Mutating a minibinder against a cAMP receptor protein

The starting design was a 72-residue minibinder that lay with its third strand along a strand of its target, the cAMP receptor protein of Candidatus Izimaplasma (possibly just one domain of it). All structures and binding effects described here were computed, and none was measured in a laboratory.

Target sequence: MLYSFMIVEGLVKISKITINGEEKIFDIFGPDDFIALVSMLKEDDKYIATATCLTEVKLNLLRKDDVIQAYRSNNKFKDICMSCAMTRTNLFQSQLFNSTNSDIEERILQVLKYLSTKFGKSTGDLLTLKLPFSKTTLASIVGIRRETLSRRLTSMQKDNLIEINKNIYKFNRM

Starting binder: QNYLAEPVRNLSDDPEEKIKRVLERAKREGSTLIKEVREEYIDEDGNPMVAYYFFFKDKDGNEYLRIPPADQ

A model of the two together, with the target as the first chain:
């Protein structure tokens, strides 16, 4: 591992291919997110996931030696590393809990609300989210089959819980 | 040096136009191209993909990477 990265512009999918050949998506990273920052500090600092650009992306490069030196000598940088690790831990705990929720529509809404915190826009209570990926990818993030996602999104539109036009999703914060 | 490039099957977006936009933006910003890397791979759905990685140095000497969206 020679670099970690900070995203300046764009969206990056973080995923891993399972032994069954299926893609498991861990997160979607956006501006100000770091790729491989904390894992670079480990003794076994191999990249453990694949980063795939969903849009045009700009990344600042952080060389391994510079990261290690900054971590040892700069308390603000240590705080950034700790914050990144805690954010990862909190997200994984939330995803584990959400995976036990039998309310599929609530799981979909929770994912959409989470994504809107990273790259959505809000006007009052209305959230507008432009997804630069397919419903297949969205289904994978939610943890359901694509067919199930499609049926539930259709039902949610009929119930006026969500409005979808191509890849633009609109829904209320609550 | 030329490298072997397979044509993208879906030509609705010209891959060279995306690359041109990246290079033109870098030129406007005063960035210098250090290295270009091209990667061919097959995605999860079996589609052939091409990705480009452009390494730049900005006018202040900071290194950054710009990646246009991967093409089929």
């Amino acid at each position: 591992m020679l670099y970690s990265f900070m995203i300046v512009e764009g969206l990056v999918k973080i995923s891993k291919i399972t032994i069954n050949g299926e893609e498991k998506i861990f997160d979607i990273f956006g501006p100000d997110d770091f790729i491989a920052l904390v894992s670079m500090l480990k003794e076994d600092d191999k990249y453990i996931a694949t980063a795939t650009c969903l849009t045009e992306v700009k990344l600042n490069l952080l060389r391994k030696d510079d990261v290690i030196q900054a971590y040892r000598s700069n308390n603000k940088f240590k705080d950034i590393c700790m914050s990144c690790a805690m954010t990862r831990t909190n997200l994984f705990q939330s995803q584990l809990f959400n995976s036990t929720n039998s309310d599929i529509e609530e799981r979909i809404l929770q994912v959409l609300k989470y994504l809107s915190t990273k790259f959505g826009k809000s006007t009052g209570d209305l959230l507008t989210l432009k997804l630069p990926f397919s419903k297949t990818t969205l289904a994978s993030i939610v943890g359901i089959r694509r067919e199930t996602l499609s049926r539930r999104l259709t039902s949610m539109q009929k119930d006026n819980l969500i409005e979808i036009n191509k890849n633009i999703y609109k829904f209320n914060r609550m | 040096q030329n490298y072997l490039a397979e044509p993208v099957r879906n030509l609705s977006d010209d891959p060279e136009e995306k690359i041109k936009r990246v290079l033109e933006r870098a030129k406007r910003e005063g960035s210098t191209l250090i290295k270009e890397v091209r990667e061919e791979y097959i995605d999860e759905d079996g589609n052939p993909m091409v990705a480009y990685y452009f390494f730049f140095k900005d006018k202040d000497g900071n290194e950054y990477l710009r990646i246009p969206p991967a093409d089929q």

The binder's Glu63, Leu65 and Ile67 made backbone hydrogen bonds with the target's Leu61, Leu59 and Val57, respectively. Beside this strand pairing, binder Arg25, in the first helix, and Arg66 each formed salt bridges with target Glu9 and Glu56. Each mutant was made from the baseline, the best binder so far, and compared with it.

The first mutation was Leu65Ile, at a third-strand residue whose side chain rested against target Leu59 and Leu61. The mutant was predicted to bind more tightly and became the baseline. Ile65 kept the backbone bond and the Leu61 contact, though not the side-chain contact with Leu59. Binder Glu6 and Val8 gained backbone bonds to target Cys53, while binder Arg25 lost its bridge to target Glu56. Isoleucine branches close to the backbone and favors strands, so it may have steadied the pairing.

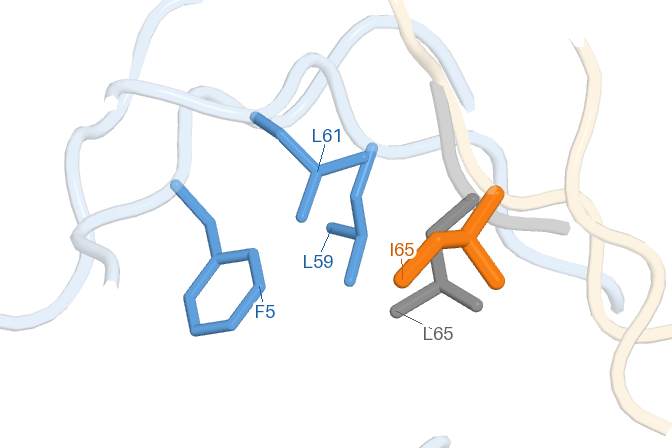
Leu65Ile beside target Phe5, Leu59 and Leu61, with the old side chain gray, the new one orange and target residues blue. Dashes in these pictures mark polar contacts in a single prediction; some don't hold up in repeat predictions, and the text doesn't count them.

Tyr3Phe removed the hydroxyl from a residue in the binder's N-terminal loop that touched target Phe5 and Thr50. Predicted affinity fell. Phe3 lay against target Ala36 instead, and binder Val8 lost its hold on target Cys53 and Leu54. The hydroxyl may have helped position the ring, and the loop with it.

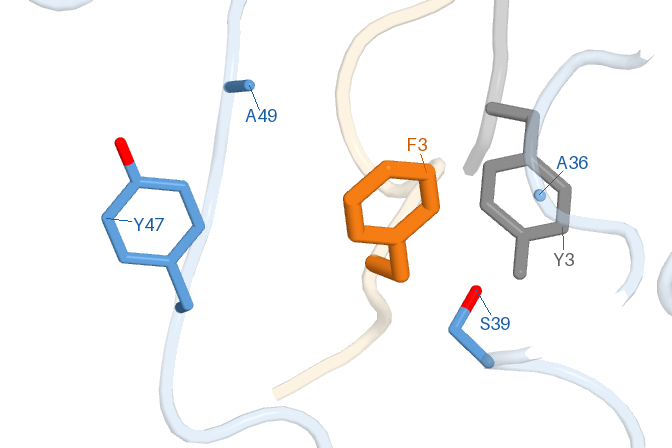
Tyr3Phe near target Ala36, Ser39, Tyr47 and Ala49, with the old binder laid onto the new pose.

Leu11Pro changed a loop residue with no lasting target contact. Predicted affinity stayed about level, and the baseline was kept. Proline made no steady contact either, and the loop apparently tolerated its rigid backbone.

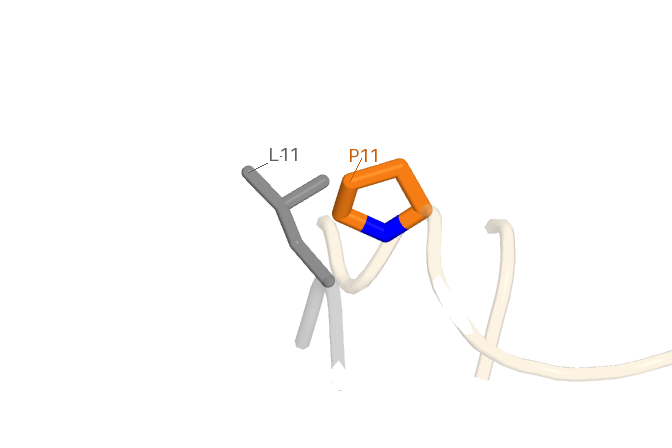
Leu11Pro, with no target residue near enough to draw.

Ile67Ala shortened a third-strand side chain that leaned on target Cys53. This mutant was predicted to bind more weakly. Alanine preserved the backbone bond to target Val57 but no longer reached Cys53. Despite some gains elsewhere, binder Glu6, Val8 and Glu63 all lost backbone bonds. A methyl group was probably too small to fill this spot and support the neighboring loop.

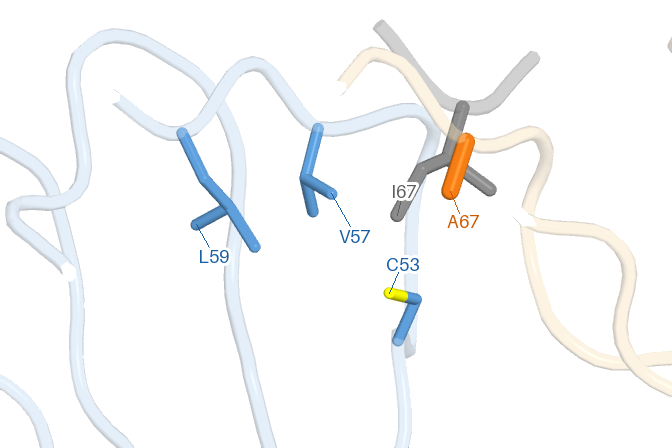
Ile67Ala beside target Cys53, Val57 and Leu59.

Leu4Tyr and Ile65Trp were tried together. Loop residue Leu4 only grazed target Ala51 and Leu59, while Ile65 sat against target Leu61. The pair lowered predicted affinity. In a shifted pose, Tyr4 met target Tyr47 and Ile48 and bonded to the Ala49 backbone, and Trp65 covered target Phe5, Leu59 and Leu61. However, binder Glu6 and Val8 lost their bonds to target Cys53. The larger rings may have won their contacts by displacing the loop, though neither can be blamed separately.

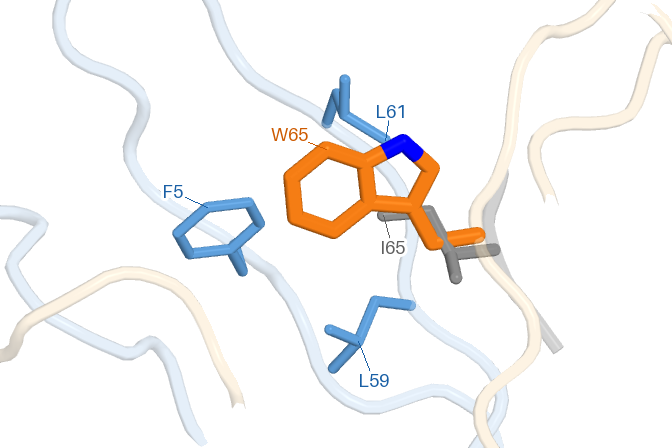
Ile65Trp beside target Phe5, Leu59 and Leu61.

Another mutant combined the loop mutations Glu6Phe and Asp45Asn. Glu6 touched target Thr52 and bonded to the Cys53 backbone, whereas Asp45 had no steady contact. Predicted affinity rose, and both mutations entered the baseline. The pose shifted, with Phe6 settling among target Phe5, Ile35, Tyr47 and Ala51. Binder Pro7 and Arg9 gained backbone bonds to target Ala51, while binder Val8 and Glu63 lost theirs to the target. Burying an aromatic ring in this hydrophobic patch is a plausible explanation, but Asn45, though still without contacts, removed a charge and may have contributed.

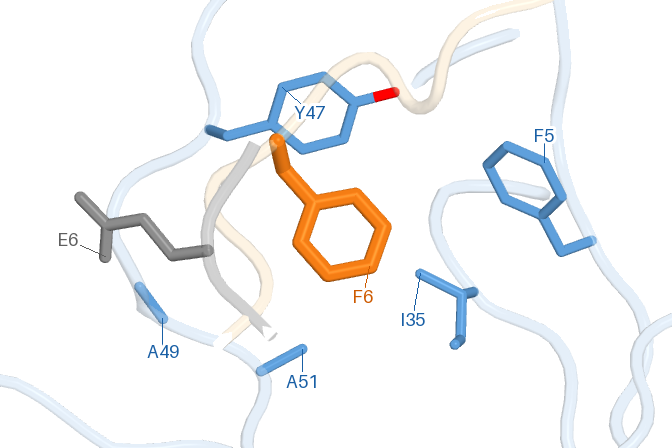
Glu6Phe among target Phe5, Ile35, Tyr47, Ala49 and Ala51, with the old binder laid onto the new pose.

Tyr64Glu placed an acid on the third strand, where tyrosine had lain against target Lys58. Binding was predicted to weaken. Glu64 still touched the lysine, and binder Glu29 gained a salt bridge to it, but binder Arg66 lost its bridges to target Glu9 and Glu56. The added negative charge may have drawn Arg66 away from those partners. A charge that suits one target residue can still upset the surrounding network.

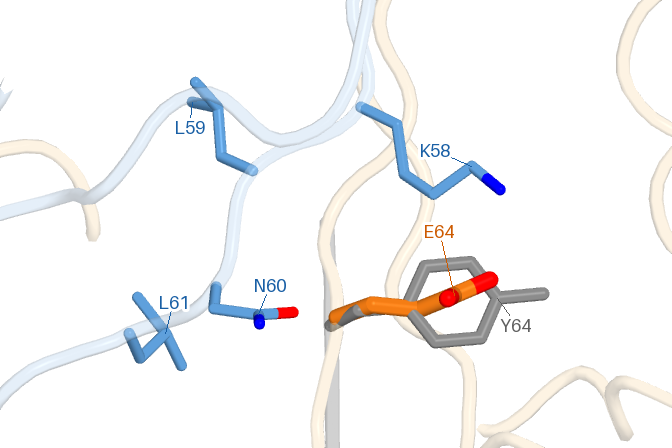
Tyr64Glu beside target Lys58, Leu59, Asn60 and Leu61.

Val50Ala trimmed a second-strand residue that had no steady contact with the target. The mutant was predicted to bind more tightly, so it became the baseline. Ala50 also stayed clear of the target, but binder Arg9 now reached target Ile17 and exchanged its packing against Thr52 for a hydrogen bond. Binder Asn10 gained a hydrogen bond to the target's Cys53 backbone. The effect was presumably indirect, with the smaller side chain perhaps giving the loop room to settle.

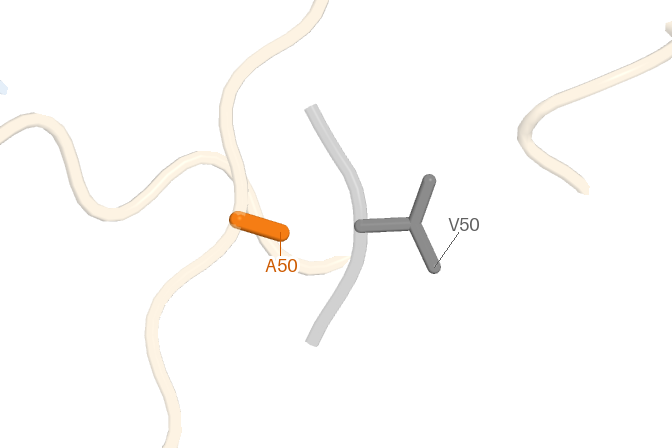
Val50Ala, with no target residue near enough to draw.

Met49Phe altered the neighboring strand position, which only brushed target Thr50. Predicted affinity dropped. Phe49 touched Thr50 just as lightly, while binder Phe6 lost a contact with target Ile14, and binder Arg9 lost target Ile17 and its bond to Thr52. The stiff ring may have crowded the loop without adding useful contact of its own.

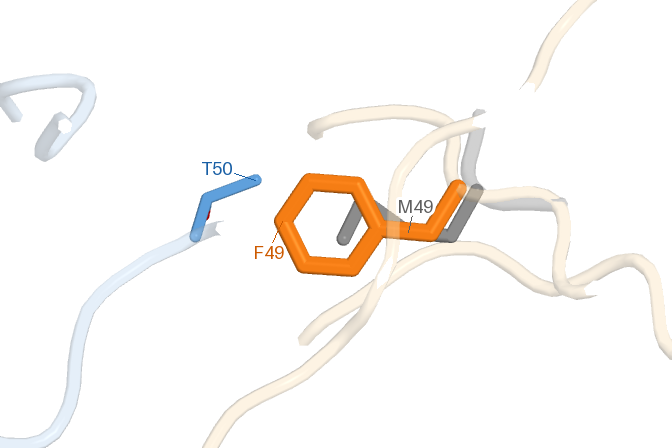
Met49Phe beside target Thr50.

Glu63Asn removed a charge from a third-strand residue that by now merely skimmed target Asn60 and Leu61. There was little change in predicted affinity, and the baseline stood. Asn63 made the same faint contacts, suggesting that the charge mattered little here.

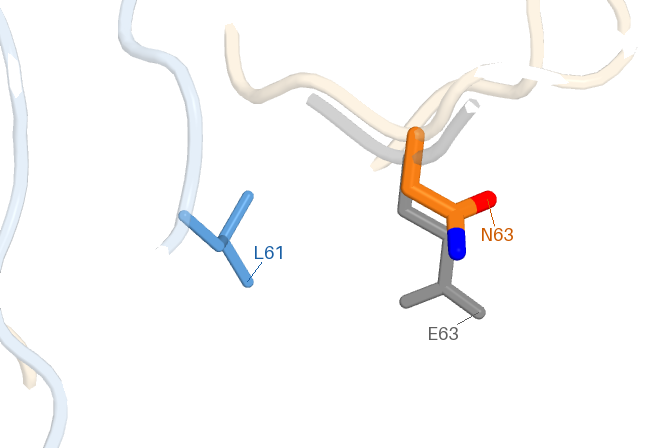
Glu63Asn beside target Leu61.

Ile67Met returned to the side chain resting on target Cys53. The mutant was predicted to bind about as tightly as the baseline and was not carried forward. Met67 kept that contact and the backbone bond, and its side chain also reached target Val57 and Leu59. Together with the alanine result, this suggested that the position needed hydrophobic bulk, but that extra reach brought no clear benefit.

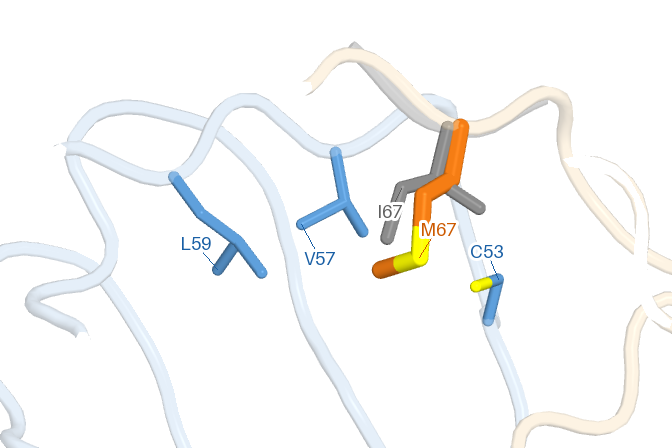
Ile67Met beside target Cys53, Val57 and Leu59.

Phe6Tyr and Asn10Thr changed two loop residues at once. Phe6 nestled against target Ile14, Ile35 and Ala51, and Asn10 touched target Cys53 and bonded to its backbone. Predicted affinity fell. Neither new residue held a steady contact, and binder Arg9 lost its links to target Ile17 and Thr52. A hydroxyl may have been costly to bury in the hydrophobic patch, or threonine too short to replace asparagine's bond; the paired test could not tell these apart.

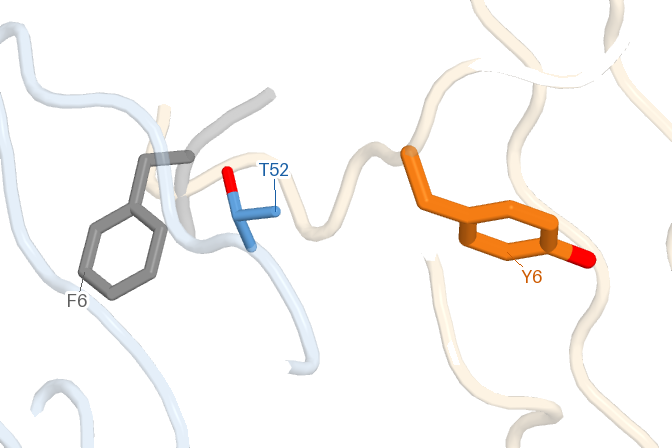
Phe6Tyr near target Thr52, with the old binder laid onto the new pose.

Pro68His replaced the loop residue just after the third strand, which made only slight contact with target Cys53. This mutant was predicted to bind far more weakly. No reliable binding arrangement emerged, so its contacts could not be read. Proline restricts the backbone and may have held its contacting neighbors in place.

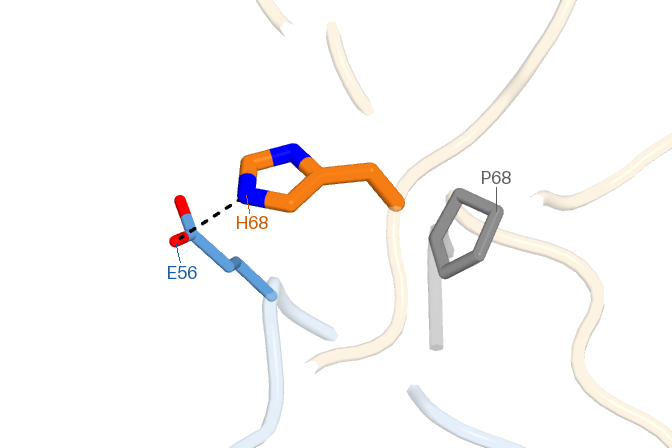
Pro68His near target Glu56.

Arg25Ile was paired with Ala70Met. The helix residue Arg25 bridged to target Glu9 and Glu56, and the loop residue Ala70 made a backbone bond to target Cys53. Predicted affinity fell sharply, and the binder could not be placed with confidence. Isoleucine cannot form salt bridges, and methionine may have been too large for a close backbone approach. Either or both could have been responsible.

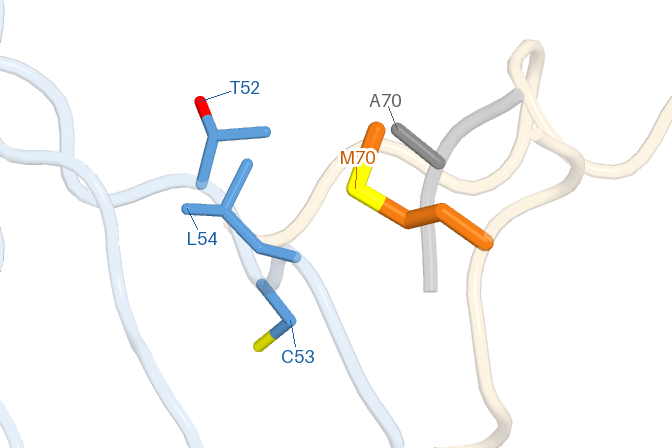
Ala70Met near target Thr52, Cys53 and Leu54.

Arg9Tyr changed a loop residue that lay against target Ile17 and hydrogen bonded with Ala51 and Thr52. The prediction was for weaker binding. Tyr9 touched target Thr50 and made backbone bonds to Ala51 and Cys53, but binder Phe6 lost its contacts with target Ile14, Ile35 and Ala51. The loop seems to have accommodated the new ring at the cost of the existing one.

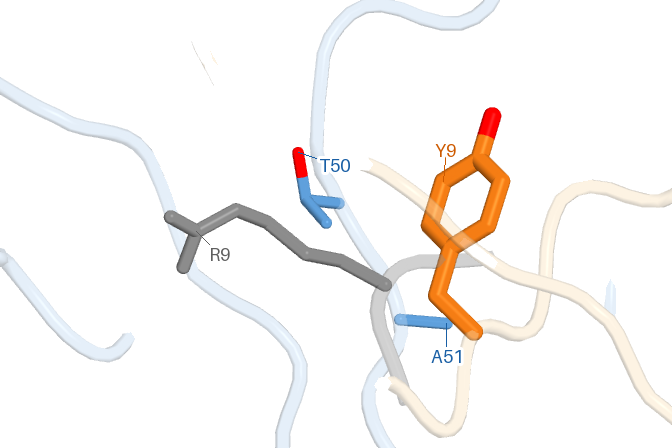
Arg9Tyr near target Thr50 and Ala51, with the old binder laid onto the new pose.

Val8Tyr and Ile65Asp came together. Val8, in the loop, lightly touched target Thr50 and Ala51, while Ile65 lay on target Phe5 and Leu61 and bonded to the Leu59 backbone. The mutant was predicted to bind much more weakly, and its position on the target was uncertain. Aspartate is a poor strand former and would bring a charge to a hydrophobic surface, making it a likely cause, although Tyr8 was never tested alone.

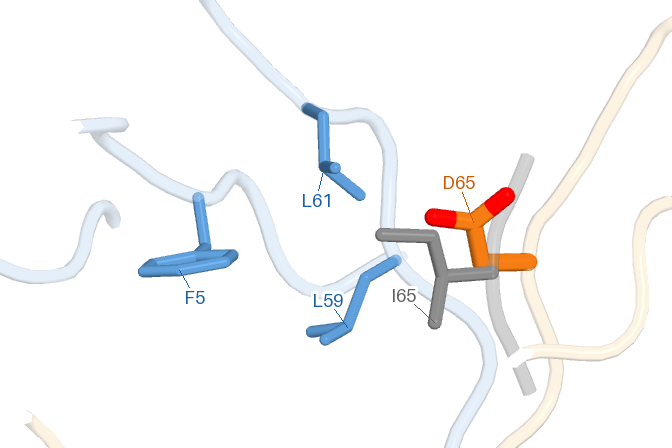
Ile65Asp near target Phe5, Leu59 and Leu61.

Glu63Trp put a large ring where glutamate had only grazed target Asn60 and Leu61. Predicted affinity dropped steeply. Trp63 scarcely touched Asn60, while binder Phe6 lost target Ile14 and Ala51, and binder Arg9 lost target Ile17. Since asparagine was tolerated, bulk or hydrophobicity seems a likelier cause than the lost charge, but the local contacts did not explain so large a change.

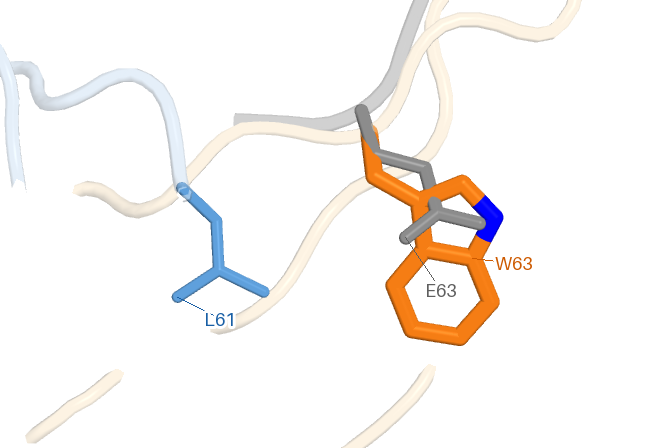
Glu63Trp beside target Leu61.

The best design overall carried Glu6Phe, Asp45Asn, Val50Ala and Leu65Ile. It was predicted to bind far more tightly than the starting design, with a confidently modelled interface.

Final binder: QNYLAFPVRNLSDDPEEKIKRVLERAKREGSTLIKEVREEYIDENGNPMAAYYFFFKDKDGNEYIRIPPADQ

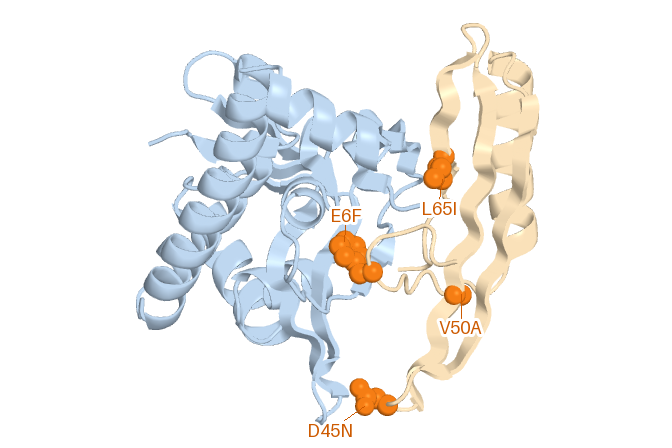
The final complex, with the target pale blue, the binder pale orange and side chains that differ from the start as orange spheres.

For this target, the predictions favor a binder strand paired with target Val57 and Leu59. Along it, they prefer isoleucine at binder position 65, facing target Phe5 and Leu61, and a sizable hydrophobic residue such as isoleucine or methionine at 67, against target Cys53. The best design also keeps Arg25 and Arg66 opposite target Glu9 and Glu56, Tyr64 along target Lys58, and proline at 68.

They also favor an N-terminal loop with Tyr3 retained, Phe6 in the target's Ile14, Ile35 and Ala51 patch, and Pro7, Arg9 and Asn10 hydrogen bonding along target Ala51 to Cys53. Alanine is preferred to valine at binder position 50. The changes to avoid are an acid at 64, a very small side chain at 67, aromatic rings at 9, 49 or 63 and, on evidence from paired mutations only, a charge at 65 or loss of the arginine at 25. New contacts at a mutated residue tended to disappoint when the loop lost its own.